# Mutating a minibinder against a bacterial protein

The target was a bacterial putative ATP-dependent zinc protease domain-containing protein.

Target sequence: MKKRGMGWREWVALPDLEIEKIKVKVDTGARSSVLHAEEVSFFKLKGQKKVRFVIYPIQRDNRKKIIAEAHFLGFRYVRSSSGHEETRPVIQTTLAVNGLSWPIEITLTNRDIMGFRMLLGRQALKDFVILPNRSFLLDKNIIYKKLKENKL

Starting binder: MAAVEANDNGEGYVDLSLREIQFVRSLAPEFDTFRDAIRAVLRDYPDKLSPELRRKLRWMARFLGDDEDEQ

Here is the predicted structure of the unmutated complex.
Amino acid sequence: MKKRGMGWREWVALPDLEIEKIKVKVDTGARSSVLHAEEVSFFKLKGQKKVRFVIYPIQRDNRKKIIAEAHFLGFRYVRSSSGHEETRPVIQTTLAVNGLSWPIEITLTNRDIMGFRMLLGRQALKDFVILPNRSFLLDKNIIYKKLKENKL
Amino acid sequence: MAAVEANDNGEGYVDLSLREIQFVRSLAPEFDTFRDAIRAVLRDYPDKLSPELRRKLRWMARFLGDDEDEQ
């Protein structure tokens, strides 16, 4: 069985949001992914419910700003064990990483999410093996395949 | 005209911020859906809403309920 390893943090793309590269923290304690967003607005386009929002894809750096649109799936109520409650818009978009792409659901929040712009929840993990003591494994998989031609 | 809207090419929009969403939810935490929370806030707490926010919430309630009303 060929399963790809994923560290506790990875670089991914959100191509339908025009984000070529964003750092995610893997959050196995959450079902849904979450993305930091601002300036949210709601509209219909050709009968389909849509949401427009602003993303700053670089952590701790607001110089790069992306205005994105996505299909709106509704609101999700989130309660934490600490008693914090939040109602979040939900979008559907494409996640791309390591030559793979698939649709995922993302909730939008304007709260700090542990210094990351995005957390990747269980629903988005597919068949990856999670290696919680490793980082950025998905780029290295390609490099790892290339080697071992140095012969004596 | 203020918050919303555009009698333009047939489709309006609303800038309902995440902060405004949480404010509405804080006034009506007992409801399972955001649409029901909006309806309750418009009914029970009109005095806590600016005219602009009231228009946004009326628009949002219709936006969320289009599928239900049309079926």

All structures and outcomes here are computational predictions, untested by experiment.

## 1. F34L

F34L, in the binder's second helix, was predicted to weaken binding greatly. Phenylalanine had rested against target F75 and T87, whereas leucine reached only F75. The larger ring may have filled this space better or supported the binder's fold. The starting design remained the template, the best design so far and the basis for the next candidate.

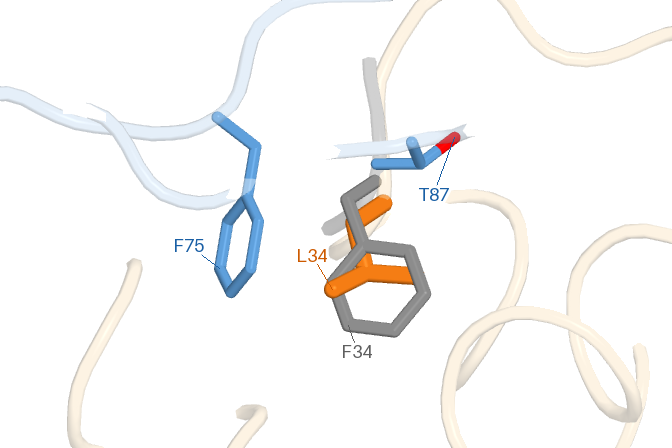
F34L beside target F75 and T87, with the old side chain gray, the new one orange and target residues blue. Here and below, any dashes link polar atoms that lie close in one sampled model; the text goes by what most predictions agree on, which may be fewer bonds.

## 2. V14Y, L16F, W59I

With loop mutations V14Y and L16F plus W59I in helix 3, predicted affinity fell sharply. Both new rings still met target F42, but I59 lost tryptophan's contact with it, and binder R25 let go of target T87. Crowding in the loop or lost bulk at 59 could have been responsible.

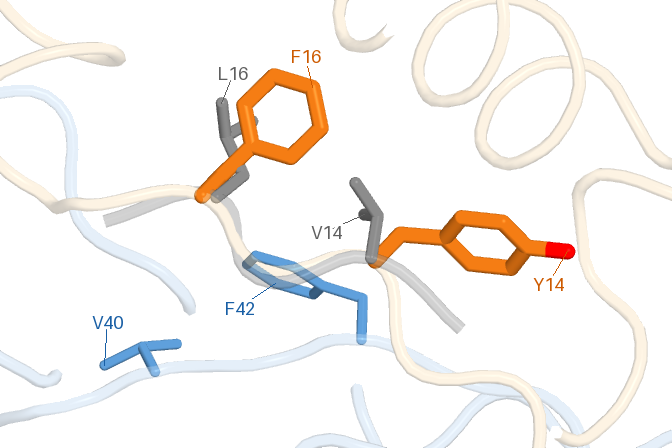
V14Y and L16F with target V40 and F42.

## 3. E11D, V14A, V41A

Combining E11D and V14A in the loop with V41A in helix 2 left predicted affinity about level. Binder positions 11 and 41 had no stable target contact before or after. A14 gave up packing against target F42 but kept their backbone hydrogen bond and added one to target S41, suggesting that the backbone mattered most here. The template stayed.

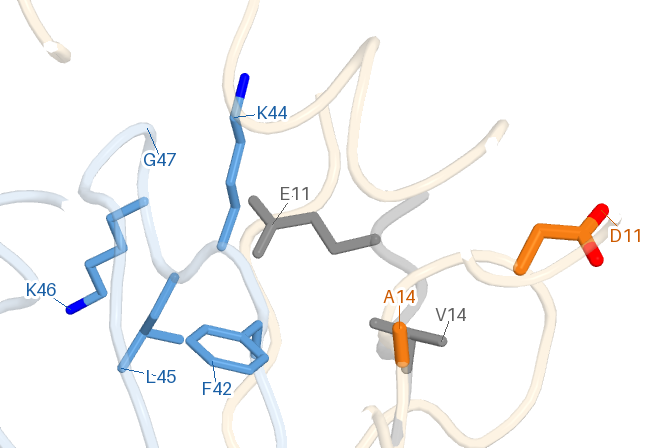
V14A and E11D with target F42 and K44 through G47.

## 4. Y13E

Predicted affinity rose with the loop mutation Y13E. Tyrosine had simply leaned on target F43. Glutamate kept that contact, packed against and hydrogen-bonded to target S41, and formed a salt bridge with target R52. Its carboxylate suited the neighboring hydroxyl and positive charge, apparently outweighing the packing that binder V14 and I21 lost against target F42. This candidate became the template.

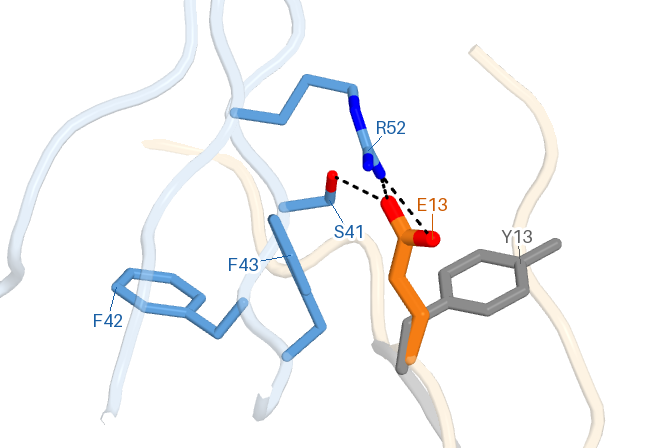
Y13E among target S41, F42, F43 and R52.

## 5. D15N, R19D, R62W

Together, D15N in the loop, R19D in helix 1 and R62W in helix 3 were predicted to strengthen binding. Glancing contacts became hydrogen bonds, from N15 to the backbone of target V40 and from D19 to target N110, while W62 just grazed target K44.

Elsewhere, binder V4 settled against target F43 and binder E5 paired backbones with target K44, although binder F63 lost a hydrogen bond to target K49. Fuller pairing along the target strand may have helped, but no single mutation could be credited. All three entered the template.

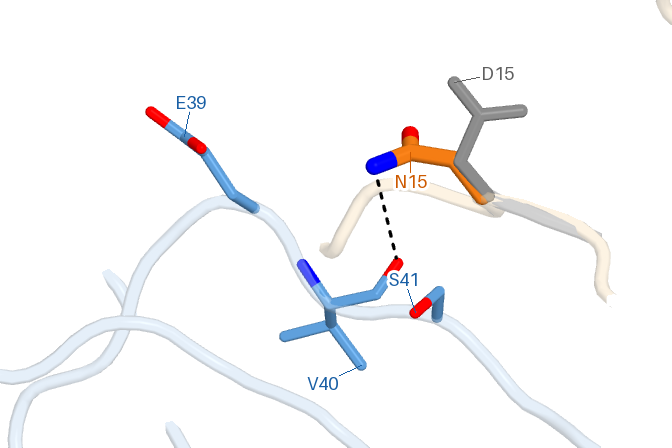
D15N beside target E39, V40 and S41.

## 6. F23Y

F23Y, in helix 1, made little difference to predicted affinity. Neither ring held a contact with the target, so the added hydroxyl had no evident partner there. It was not kept.

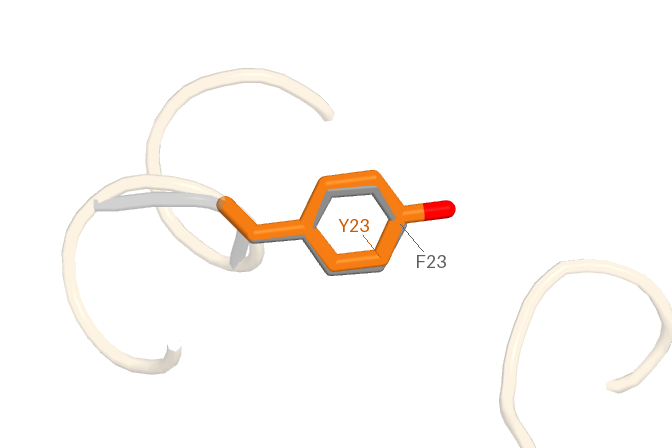
F23Y, with no target residue near enough to draw.

## 7. A3G, L18A, D19H

Predicted affinity held steady with A3G in the loop and L18A and D19H in helix 1. Alanine surrendered leucine's packing against target V40, P89, T109 and N110, and H19 lost the hydrogen bond to N110. Meanwhile, G3 paired backbones with target K46 and binder W62 packed against target K44, possibly compensating. The template was unchanged.

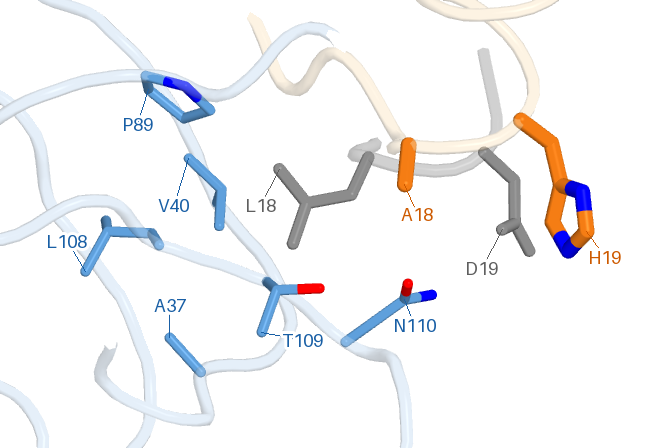
L18A and D19H near target V40, P89, T109 and N110.

## 8. E13D, D67Y, D69F

The loop mutations E13D, D67Y and D69F were predicted to weaken binding. The shorter D13 kept the salt bridge to target R52 but lost target S41, and binder E5 came away from target K44. Y67, like the aspartate, only brushed target K49. F69 found a new target patch including L73 and V90, yet this brought no net benefit. Glutamate's longer reach at 13 may have mattered more.

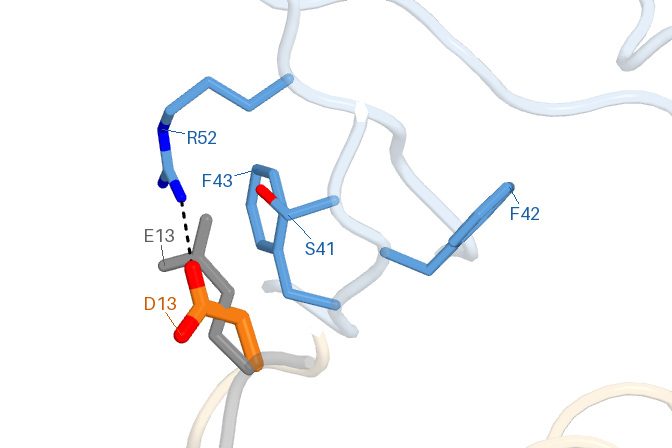
E13D with target S41, F43 and R52.

## 9. I21V

Trimming helix 1 with I21V left predicted affinity essentially unchanged. Valine retained target F75 and T87 but no longer reached P89, suggesting that this last contact was dispensable. The template kept isoleucine.

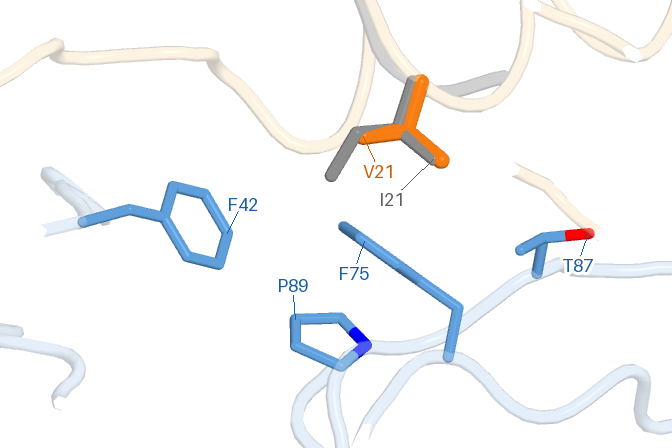
I21V beside target F42, F75, T87 and P89.

## 10. V4S, E5K, R25K

The candidate carrying V4S and E5K in the loop and R25K in helix 1 roughly matched the template in predicted affinity and did not replace it. The loop mutations gave up contacts with target F43, K44 and G47, and K25 merely skimmed target T87, where arginine had hydrogen-bonded. Gains between binder W62 and target K44, and binder F63 and target K49, may have offset these losses.

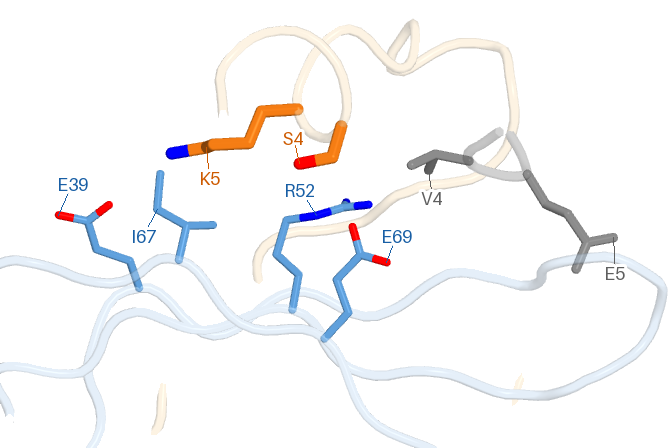
E5K and V4S near target E39 and R52, with the old binder laid onto the new pose.

## 11. N15K, L18D, F63L

Predicted affinity fell steeply with N15K in the loop, L18D in helix 1 and F63L in helix 3. K15 lost the hydrogen bond to target V40, and L63 lost contact with target K44. D18 abandoned most of leucine's packing and brought a negative charge near target E86. Since alanine at 18 had been tolerated, repulsion seemed a likelier problem there than lost bulk, though the other mutations could have contributed.

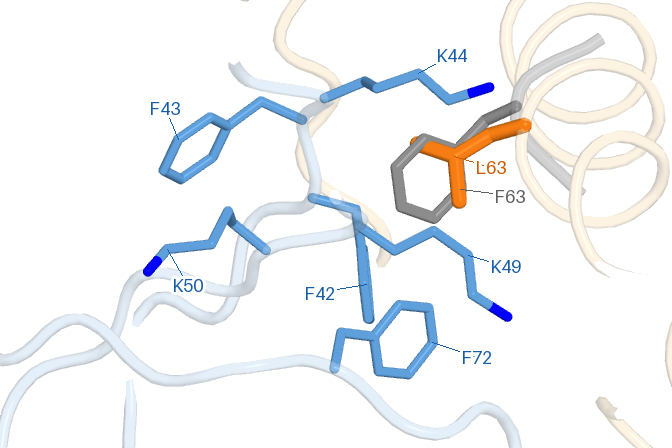
F63L among target F42, F43, K44, K49 and F72.

## 12. E5Q, L16I, R25Y

E5Q and L16I in the loop, joined by R25Y in helix 1, were predicted to weaken binding severely. I16 preserved leucine's contacts with target V40 and F42, but Q5 detached from the target. Y25 lay against target T87 without arginine's hydrogen bond, and binder I21 lost T87. Similar losses at 5 and 25 had been tolerated in candidate 10, so a poor fit of the rigid ring or the branched isoleucine was plausible.

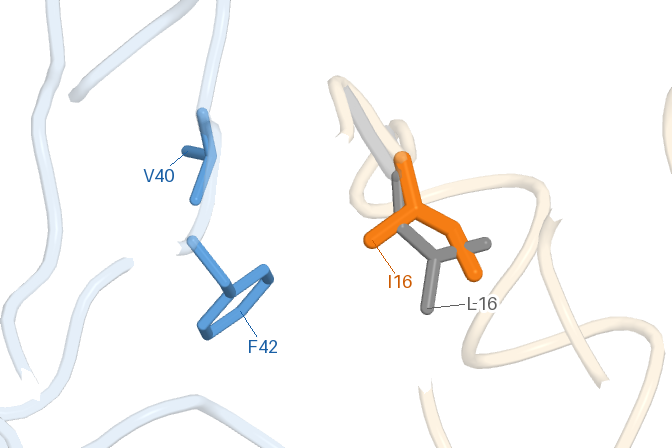
L16I beside target V40 and F42.

## 13. E5D

The loop mutation E5D had no clear effect on predicted affinity. Aspartate preserved the contacts with target K44 and G47 and added a hydrogen bond to the backbone of K46. Either acid seemed to suit this lysine-rich stretch, and the template retained glutamate.

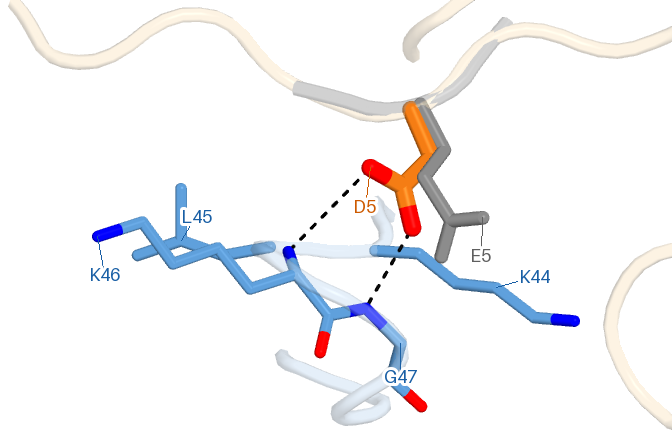
E5D alongside target K44, L45, K46 and G47.

## 14. D69E

Predicted affinity scarcely moved with D69E in the binder's tail. Neither acid engaged the target consistently, so the extra length apparently offered nothing, and the mutation was dropped.

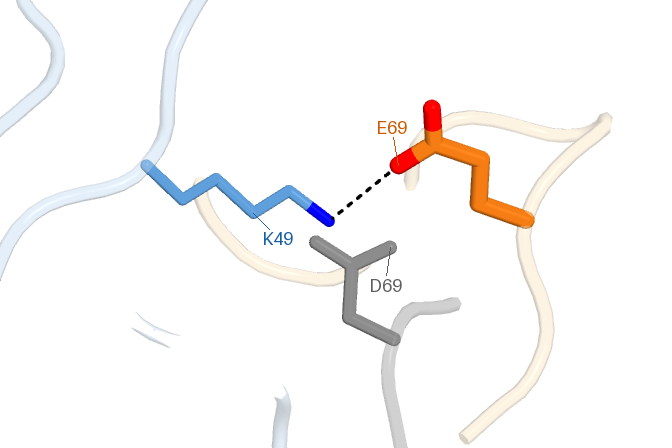
D69E and target K49, with the old binder laid onto the new pose.

## 15. A3S, D19H, R25L

A large fall in predicted affinity followed A3S in the loop with D19H and R25L in helix 1. S3 touched the target only lightly, as alanine had. H19 and L25 lost the hydrogen bonds to target N110 and T87, respectively, and binder I21 again slipped off T87. D19H had been tolerated in candidate 7, which cast suspicion on a hydrophobic residue at 25 without isolating it.

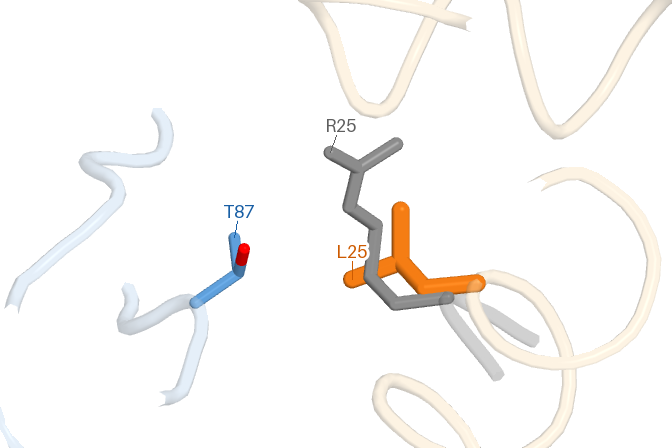
R25L next to target T87.

## 16. E68M

With E68M in the tail, predicted affinity stayed about the same. Methionine, like glutamate, found no lasting partner on the target, and it was not carried forward.

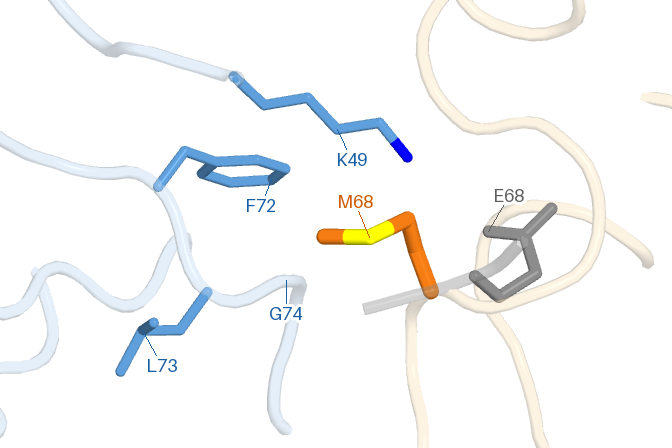
E68M with target K49, F72, L73 and G74.

## 17. L16P, R25H, E70D

L16P in the loop, R25H in helix 1 and E70D in the tail were predicted to weaken binding. Proline, which lacks a backbone NH, lost the pairing with target V40 and most contact with F42, and the binder shifted. H25 kept a hydrogen bond to target T87 and also met Y77, while position 70 stayed free. The disrupted loop therefore looked the likeliest cause.

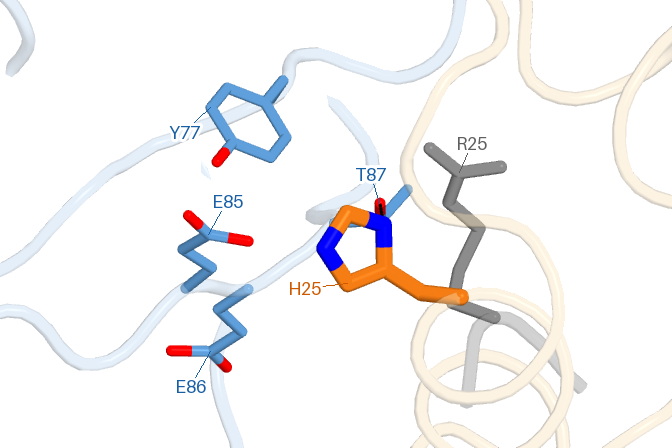
R25H near target Y77, E85, E86 and T87.

## 18. E13Y, L18P, W59H

Predicted affinity fell far below the template's with E13Y in the loop, L18P in helix 1 and W59H in helix 3. Y13 forfeited the salt bridge to target R52 and the hydrogen bond to S41, undoing candidate 4. P18 retained only target N110 and may have strained its helix, while H59 lost target F42 and F43. Each could have added to the decline.

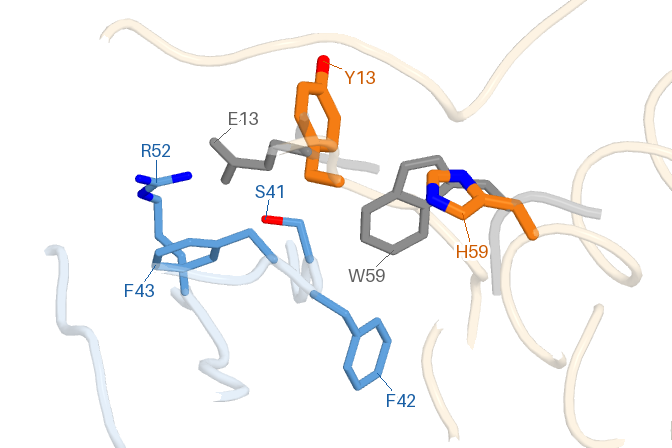
E13Y and W59H with target S41, F42, F43 and R52.

## 19. E5F, E13T, L64G

The loop mutations E5F and E13T, with L64G in helix 3, were predicted to weaken binding substantially. The binder could not be placed reliably, so its new contacts offered no explanation. The mutations did remove the acids that had met target K44 and R52, and the leucine that had covered target F72 and F75.

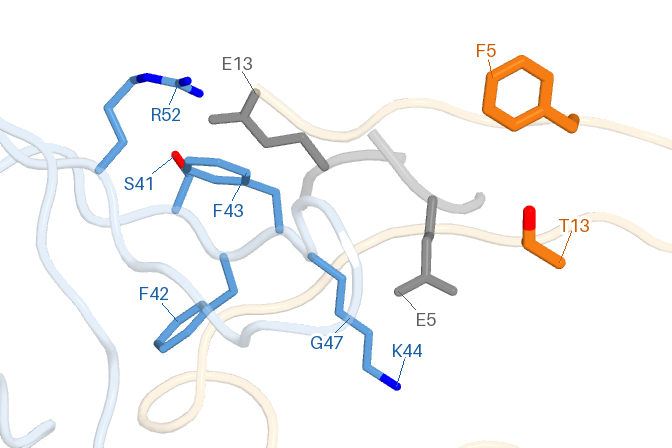
E13T and E5F near target S41, K44 and R52, with the candidate laid onto the template's pose.

## What the predictions favored

Candidate 5 was the best design overall. It carried Y13E, D15N, R19D and R62W, and its predicted affinity stood far above that of the starting binder.

Final binder: MAAVEANDNGEGEVNLSLDEIQFVRSLAPEFDTFRDAIRAVLRDYPDKLSPELRRKLRWMAWFLGDDEDEQ

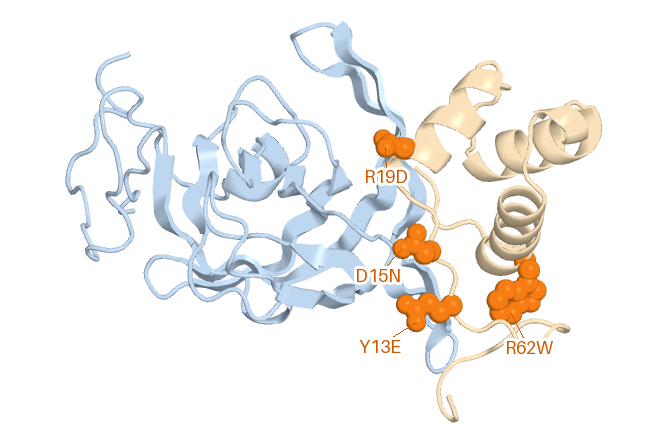
The final complex, with the target pale blue, the binder pale orange and side chains differing from the start as orange spheres.

The predictions favored a binder loop whose backbone, at positions 16, 14 and 5, paired with target V40, F42 and K44. Glutamate at 13, reaching target S41 and R52, was the only improvement isolated by a single mutation. Short hydrogen-bonding residues at 15 and 19 were favored as a group with W62.

They also favored large hydrophobic side chains over target F42, F43, F72 and F75, supplied by binder F34, W59, M60, F63 and L64. The evidence was clearest for F34, and M60 was never varied. In helix 1, isoleucine or valine served at 21, and a long, positively charged residue appeared to suit 25.

The predictions argued against leucine at 34 and, less certainly because mutations came together, against proline at 16 or 18, an acid at 18, leucine or tyrosine at 25, and smaller residues at 59, 63 or 64. Single mutations at positions clear of the target, namely 23, 68 and 69, brought no predicted gain.